Biochemist: The target is a bacterial protein of the VOC family, and the binder is an 80-residue helical miniprotein.

Target sequence: MSDAINPVDWFEIPVNDIARATAFYQRALGVKLKPMEQGPMKMAWFTGQPGGSGANGMLVQGPGRTPSKTGTLVYFTVPEIDAALASVERAGGKVVLPKASGDYGSIAHFEDSDGNLVALHQPPK

Starting binder: HLTLEEIEEEARDVARNAYESMKEEYPEYFDEEYEEDEEDESEEGRRRRRRYRRFKRQLRTMLTFMAASYATMLLILQAQ

The two are predicted to dock like this:
């Protein structure tokens, strides 16, 4: 059986405060991030799923990296979107598109701690 | 101003530091016994080996992208 792949290898989400953004994403998504800093670059990479499927990425702070509501919209998969949205709000994010459900599962959009627009997807059970 | 060679050297340091950080975080994925247990023919053993190989490919890719982002940041600073 041939396995087709999709073209995204890696994502980078710009942030203004790496420590705050790391805490936000760990709490909002229930994931582990590993912070690292060198020279002008501060980053936190998604390391909690070694060998997992799908694209990985990092939060990144440094020259040329500016948060925006108008950039690329990343959808994070979550097992329990209601819990994730509550965690987003507790972590200081703002729900923009409330949960919408259908045969695709459920989705929502939120603003992260730096004002990026970010999305969630809970796949159908 | 850093030369291109110096920028590349610093970018390689980023990759090296990230590699060591991952090794500290998930040491079992750098254990040769974990990688080489080919006698375990169970479904669990096969799944473990596939995950290990995927991790190794992912790691090389992630280190490359981090180094590239670092190099780009240095070039942006020097264009100022």
């Amino acid at each position: 059986m041939s396995d087709a792949i999709n073209p995204v290898d890696w994502f980078e989400i710009p942030v203004n405060d790496i420590a705050r953004a790391t805490a936000f994403y760990q709490r909002a998504l229930g994931v582990k991030l590993k912070p690292m800093e060198q020279g002008p670059m501060k980053m936190a990479w998604f390391t909690g799923q070694p060998g997992g499927s799908g694209a990985n990425g990092m939060l990144v702070q440094g020259p040329g990296r500016t948060p925006s509501k108008t950039g690329t919209l990343v959808y994070f998969t979550v097992p329990e979107i209601d819990a994730a949205l509550a965690s987003v709000e507790r972590a200081g994010g703002k729900v923009v598109l409330p949960k919408a459900s259908g045969d695709y599962g459920s989705i929502a959009h939120f603003e992260d701690s730096d004002g990026n627009l970010v999305a969630l997807h809970q796949p159908p059970k | 101003h850093l030369t291109l060679e110096e920028i590349e050297e610093e970018a390689r340091d980023v990759a090296r530091n990230a590699y060591e950080s991952m090794k500290e975080e998930y040491p079992e994925y750098f254990d040769e016994e974990y990688e080489e247990d080919e006698e375990d023919e169970s479904e669990e053993g096969r799944r473990r080996r596939r995950r290990y190989r995927r991790f190794k490919r992912q790691l090389r890719t992630m280190l490359t992208f981090m180094a590239a982002s670092y190099a780009t940041m240095l070039l942006i600073l020097q264009a100022q």

Where do they meet?

Structural biologist: The binder's first and third helices lie across target strands bearing Met36, Gln38, Met43 and Trp45, and reach the surrounding loops, including those with Pro40, Pro50 and Pro63. All structures and binding effects here are computed, with no experimental measurements behind them.

Biochemist: Each variant is compared with the template, the best design so far. What does S21A do?

Structural biologist: Binder Ser21, in the first helix, only grazes target Lys34. The mutation is predicted to be neutral. Alanine is just as peripheral, so the hydroxyl seems dispensable. Elsewhere, binder Arg51 gains a hydrogen bond to target Gln49.

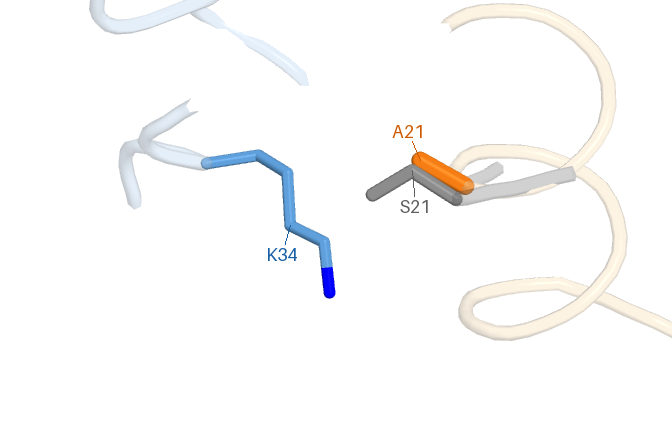
S21A beside target Lys34, with the old side chain in gray, the new one in orange and target residues in blue. These views use one predicted model apiece and draw its polar contacts as dashes; some don't hold up in repeat predictions, and the text doesn't count them.

Biochemist: And V14L, earlier in that helix?

Structural biologist: Binder Val14 rests against target Gln38. The variant comes out level in the prediction. Leucine also reaches target Met43, but other contacts slip, including binder Ala18 with target Trp45, perhaps offsetting the extra reach.

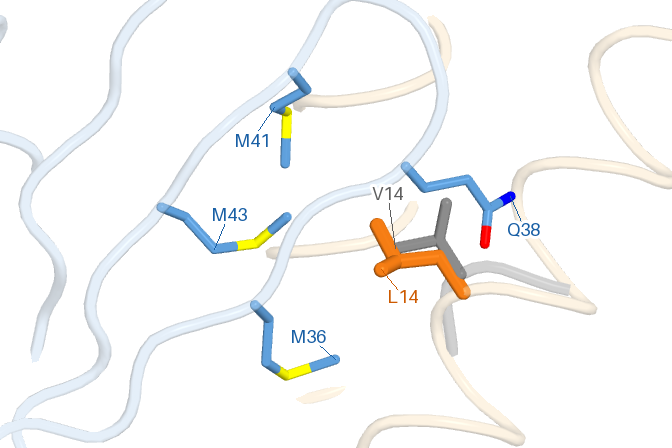
V14L with target Met36, Gln38, Met41 and Met43.

Biochemist: What about Y70F, in the third helix?

Structural biologist: Binder Tyr70 lies against target Gln38, Pro40 and Met41. Removing its hydroxyl is predicted to be neutral. Phenylalanine keeps the same partners, suggesting that the ring does the work.

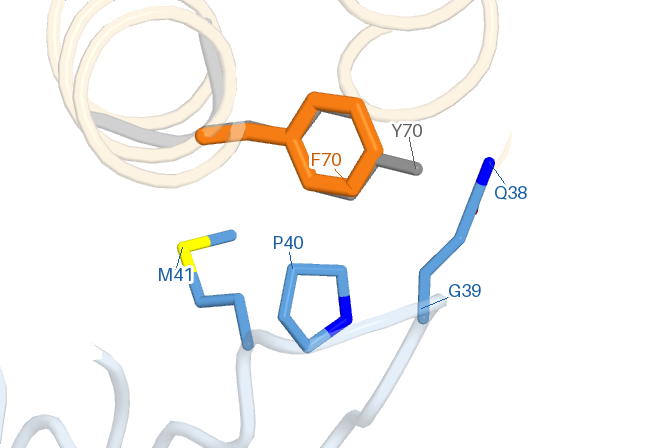
Y70F with target Gln38, Gly39, Pro40 and Met41.

Biochemist: Suppose position 21 grows longer, with S21Q?

Structural biologist: The binder's serine skims target Lys34, and replacing it brings no predicted change. Glutamine settles against target Lys34 and Met36, but extra contact at this edge apparently counts for little.

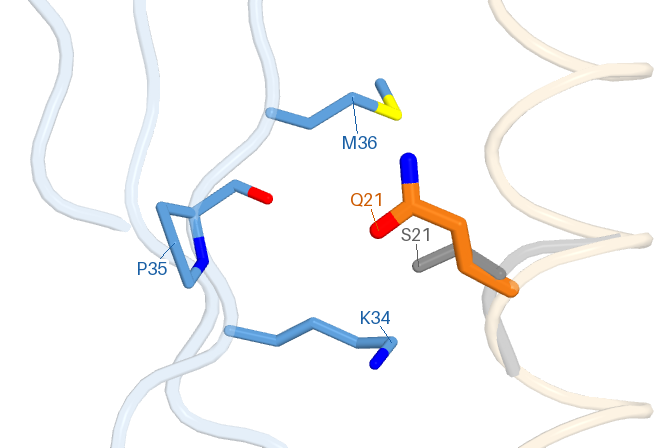
S21Q with target Lys34, Pro35 and Met36.

Biochemist: How does L77Y fare, near the binder's C-terminus?

Structural biologist: Binder Leu77 touches target Pro40 and Pro63. The prediction is a tie. Tyrosine keeps Pro63 but loses Pro40, while binder Tyr70 also leaves Pro40 and binder Met73 leaves target Arg65. This end of the helix seems to tolerate some rearrangement.

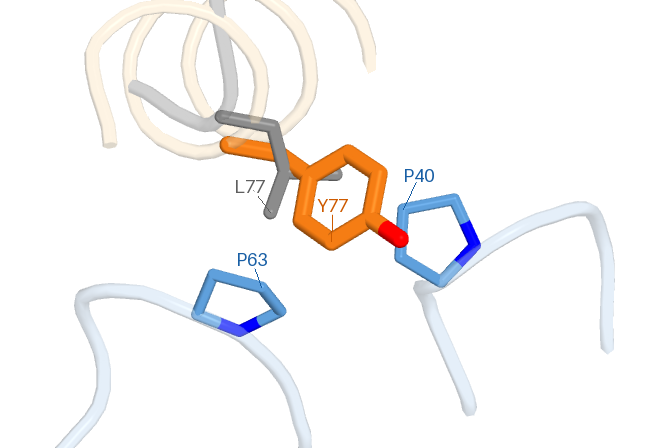
L77Y with target Pro40 and Pro63.

Biochemist: And tyrosine next door, I76Y?

Structural biologist: Binder Ile76 leans on target Pro63. This mutation is also predicted to be neutral. The ring extends to target Gly64, while binder Met73 loses touch with target Arg65, possibly an even trade.

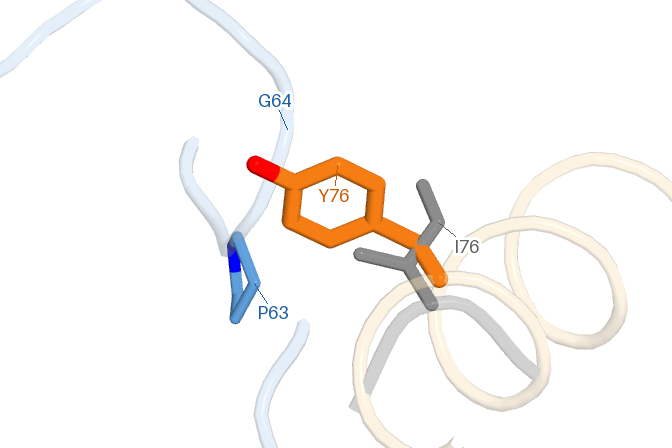
I76Y with target Pro63 and Gly64.

Biochemist: What happens with T72D?

Structural biologist: Binder Thr72, in the third helix, has no consistent partner on the target. The mutation gives a predicted gain and joins the template. Aspartate forms a salt bridge with target Arg65, and pairing those opposite charges is the likely reason. Elsewhere, binder Asp13 gains a hydrogen bond to target Gln38, binder Tyr26 gains one to target Thr47, and binder Met66 meets target Met58, though binder Met62 leaves target Asn56.

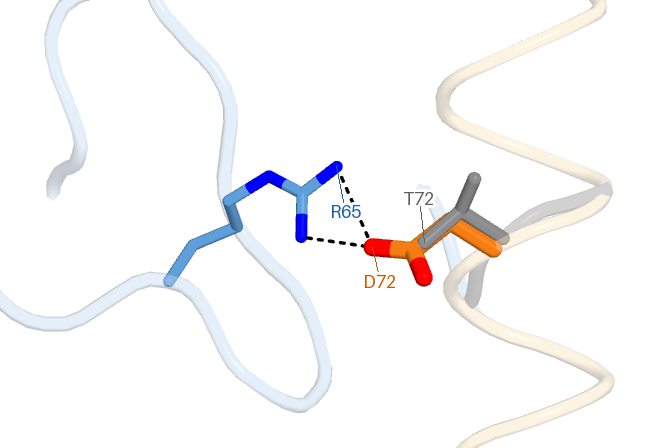
T72D with target Arg65.

Biochemist: With Asp72 in place, what does R51K do?

Structural biologist: Binder Arg51, early in the third helix, hydrogen-bonds to target Gln49 and the Pro50 backbone, and lies along Pro50 and Gly51. The variant comes out even in the prediction. Lysine keeps only the Gly51 contact, so those hydrogen bonds probably add little, as is common where water can substitute.

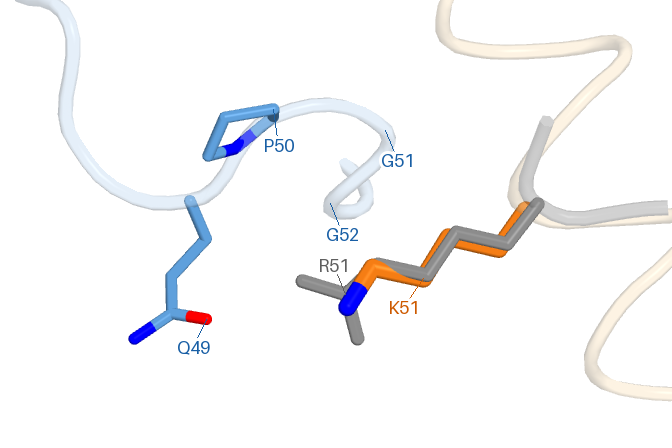
R51K with target Gln49, Pro50, Gly51 and Gly52.

Biochemist: What about M22F, in the first helix?

Structural biologist: Binder Met22 sits against target Trp45 and Thr47. There is neither a predicted gain nor a loss. Phenylalanine keeps both and adds target Pro50, while binder Met66 loses target Met58. Either hydrophobic side chain seems adequate here.

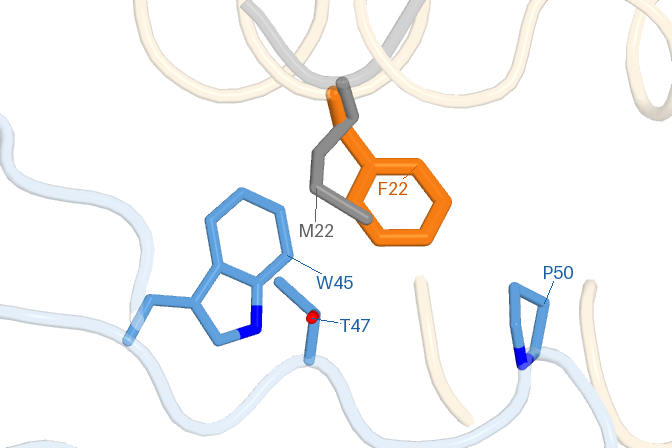
M22F with target Trp45, Thr47 and Pro50.

Biochemist: And R51S, which removes both length and charge?

Structural biologist: That replaces the binder arginine bonded to target Gln49 and Pro50, and it is predicted to be neutral. Serine hardly reaches target Pro50 and Gly51. Together with the lysine result, this suggests the position carries little weight.

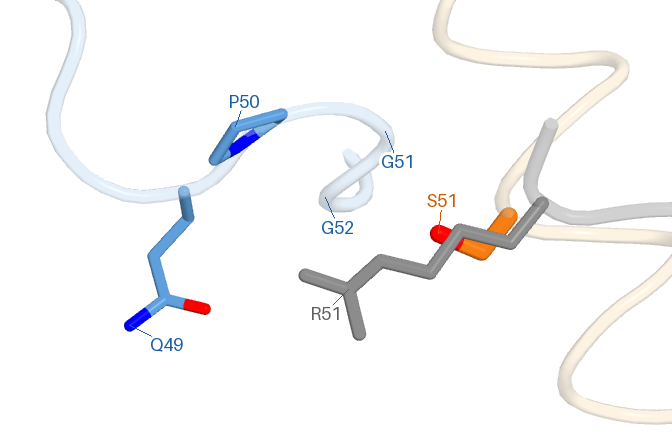
R51S with target Gln49, Pro50, Gly51 and Gly52.

Biochemist: How about F65H, midway along the third helix?

Structural biologist: Binder Phe65 contacts target Asp9 and Trp10. The variant matches the template in the prediction. Histidine stays against Trp10 and hydrogen-bonds to Asp9, while binder Met66 loses Trp10. A polar ring apparently serves about as well as a nonpolar one.

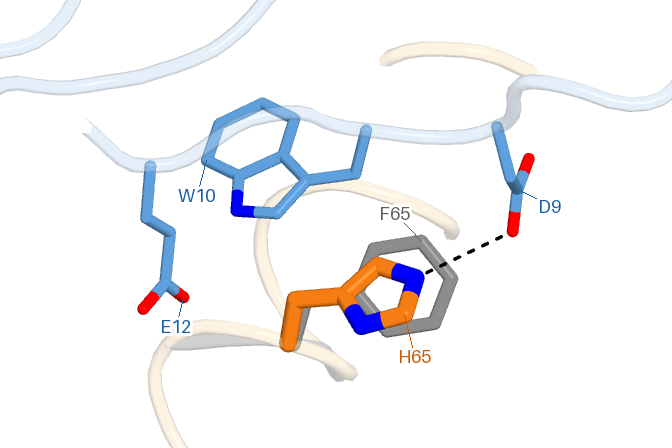
F65H with target Asp9, Trp10 and Glu12.

Biochemist: What does M73Y do, further along?

Structural biologist: Binder Met73 nestles among target Pro40, Met41, Gly62, Pro63 and Arg65. The result is a large predicted loss, so methionine stays. Tyrosine keeps Pro40, Met41 and Pro63 but loses Gly62 and Arg65. Binder Asp72 also loses its salt bridge, binder Tyr70 leaves target Pro40, and binder Asp13 drops its bond to target Gln38. A rigid ring probably cannot fit where flexible methionine does, and displaces its neighbors.

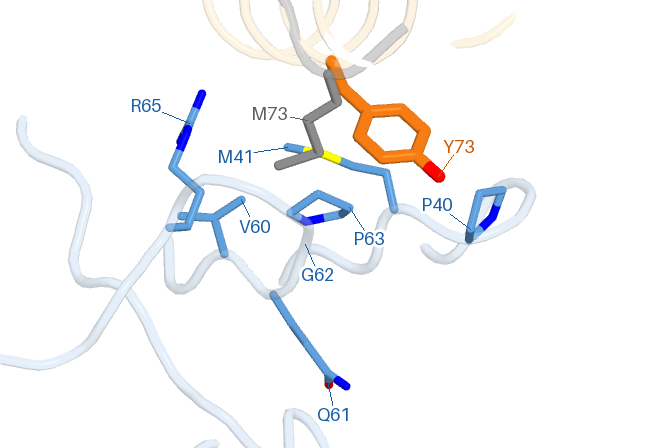
M73Y with target Pro40, Met41, Val60, Gln61, Gly62, Pro63 and Arg65.

Biochemist: And D72S?

Structural biologist: Binder Asp72 holds the salt bridge to target Arg65. Serine is predicted to be deleterious, so aspartate is retained. The new side chain only brushes Arg65, and the contacts that binder Asp13, Tyr26 and Met66 gained alongside aspartate disappear, despite new ones from binder Glu10 and Val14. Both serine and threonine trail aspartate, which points to the negative charge as the useful feature.

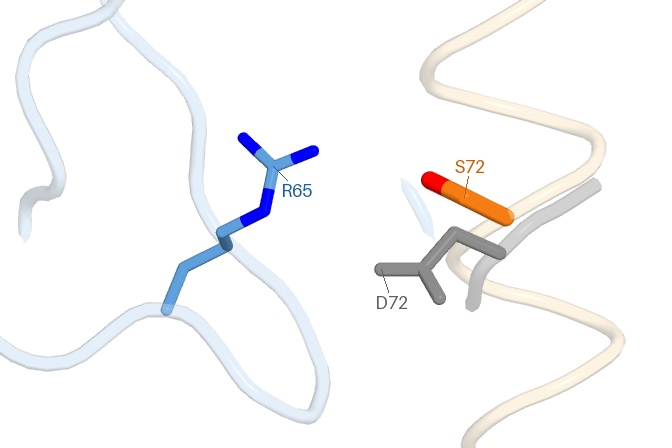
D72S with target Arg65.

Biochemist: What about R54M, back up the third helix?

Structural biologist: Binder Arg54 lies against target Gly51 and hydrogen-bonds to its backbone. Predicted binding is essentially unchanged. Methionine keeps the contact without the bond, so this arginine's polar tip also appears optional.

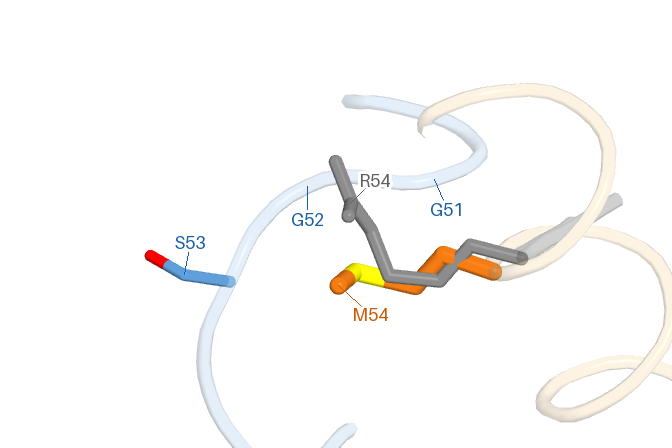
R54M with target Gly51, Gly52 and Ser53.

Biochemist: How does a charge at position 77 fare, with L77K?

Structural biologist: Binder Leu77 spans target Pro40 and Pro63. The mutation is predicted to be neutral. Lysine makes only glancing contact with Pro40, and binder Tyr26 shifts its hydrogen bond to the backbone of target Thr47. As with tyrosine, giving up leucine's contacts seems to cost little.

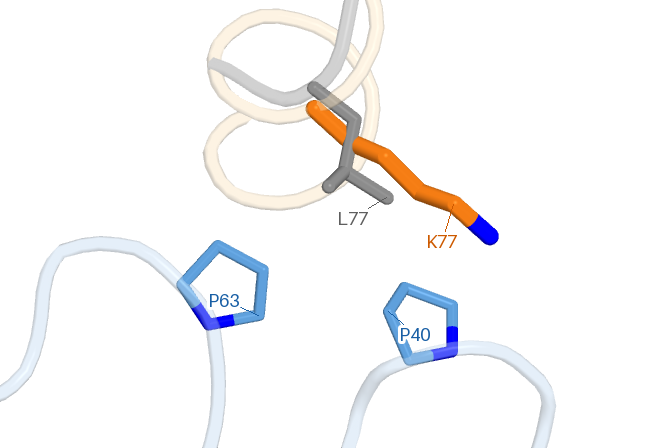
L77K with target Pro40 and Pro63.

Biochemist: What does Y70F do now that the template carries Asp72?

Structural biologist: Binder Tyr70 still touches target Gln38, Pro40 and Met41, and the variant again comes out level in the prediction. Phenylalanine preserves those contacts, so the hydroxyl looks unnecessary in either background.

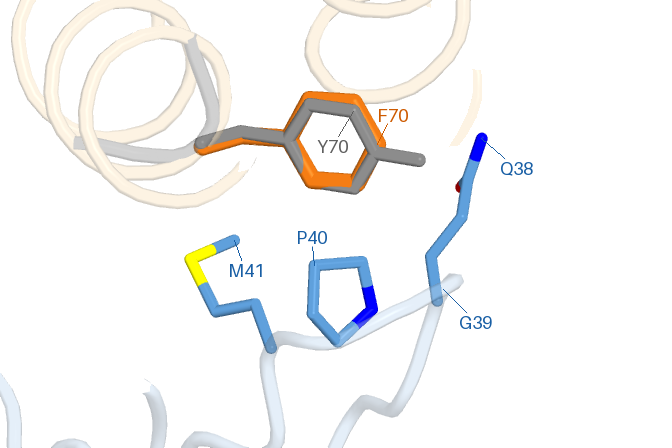
Y70F in the Asp72 template, with target Gln38, Gly39, Pro40 and Met41.

Biochemist: And F65A?

Structural biologist: This removes the binder ring lying against target Asp9 and Trp10. The variant comes out ahead in the prediction and becomes the template. Alanine keeps only Trp10, and binder Met66 loses that tryptophan. Meanwhile binder Gln58 gains a hydrogen bond to the backbone of target Gly54, and binder Tyr26 moves its bond to the backbone of target Thr47. Since histidine was neutral, shedding bulk may let the helix settle better, though the contacts alone do not establish that.

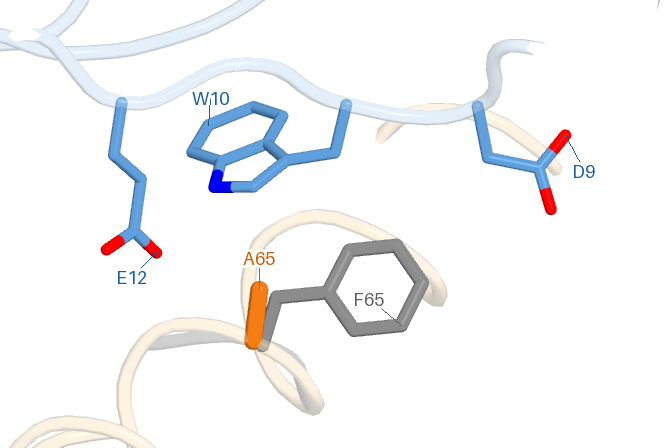
F65A with target Asp9, Trp10 and Glu12.

Biochemist: Which design is best overall?

Structural biologist: The one carrying F65A/T72D. It shows a large predicted gain over the start, and its interface is modelled with confidence.

Final binder: HLTLEEIEEEARDVARNAYESMKEEYPEYFDEEYEEDEEDESEEGRRRRRRYRRFKRQLRTMLTAMAASYADMLLILQAQ

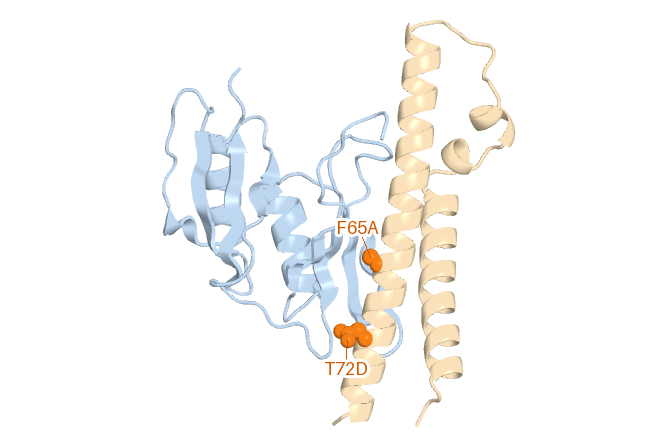
The final complex, with the target in pale blue, the binder in pale orange and side chains that differ from the start as orange spheres.

Biochemist: So what does this target want from a binder?

Structural biologist: The predictions favor a negative charge at binder position 72, facing target Arg65, and flexible methionine at 73, between the target's Pro40 and Pro63 loops. They also favor a small side chain at 65, beside target Trp10. Either aromatic tried at 70 suits target Pro40 and Met41, and either hydrophobic residue at 22 suits target Trp45.

The modelled interface also rests on binder Ala18, Met62 and Met66 around target Trp45. Its polar links include binder Asp13 and Asn17 to target Gln38, binder Glu25 to target Lys32, binder Ser69 to target Glu12, and binder Gln58 to the target's glycine-rich loop. None of these positions was varied, so their individual importance is untested.

Binder positions 14, 21, 51, 54, 76 and 77 tolerate the substitutions tried, and added contacts there bring no predicted gain. The predictions argue against keeping a ring at 65, against an uncharged hydroxyl side chain at 72, and most strongly against tyrosine at 73.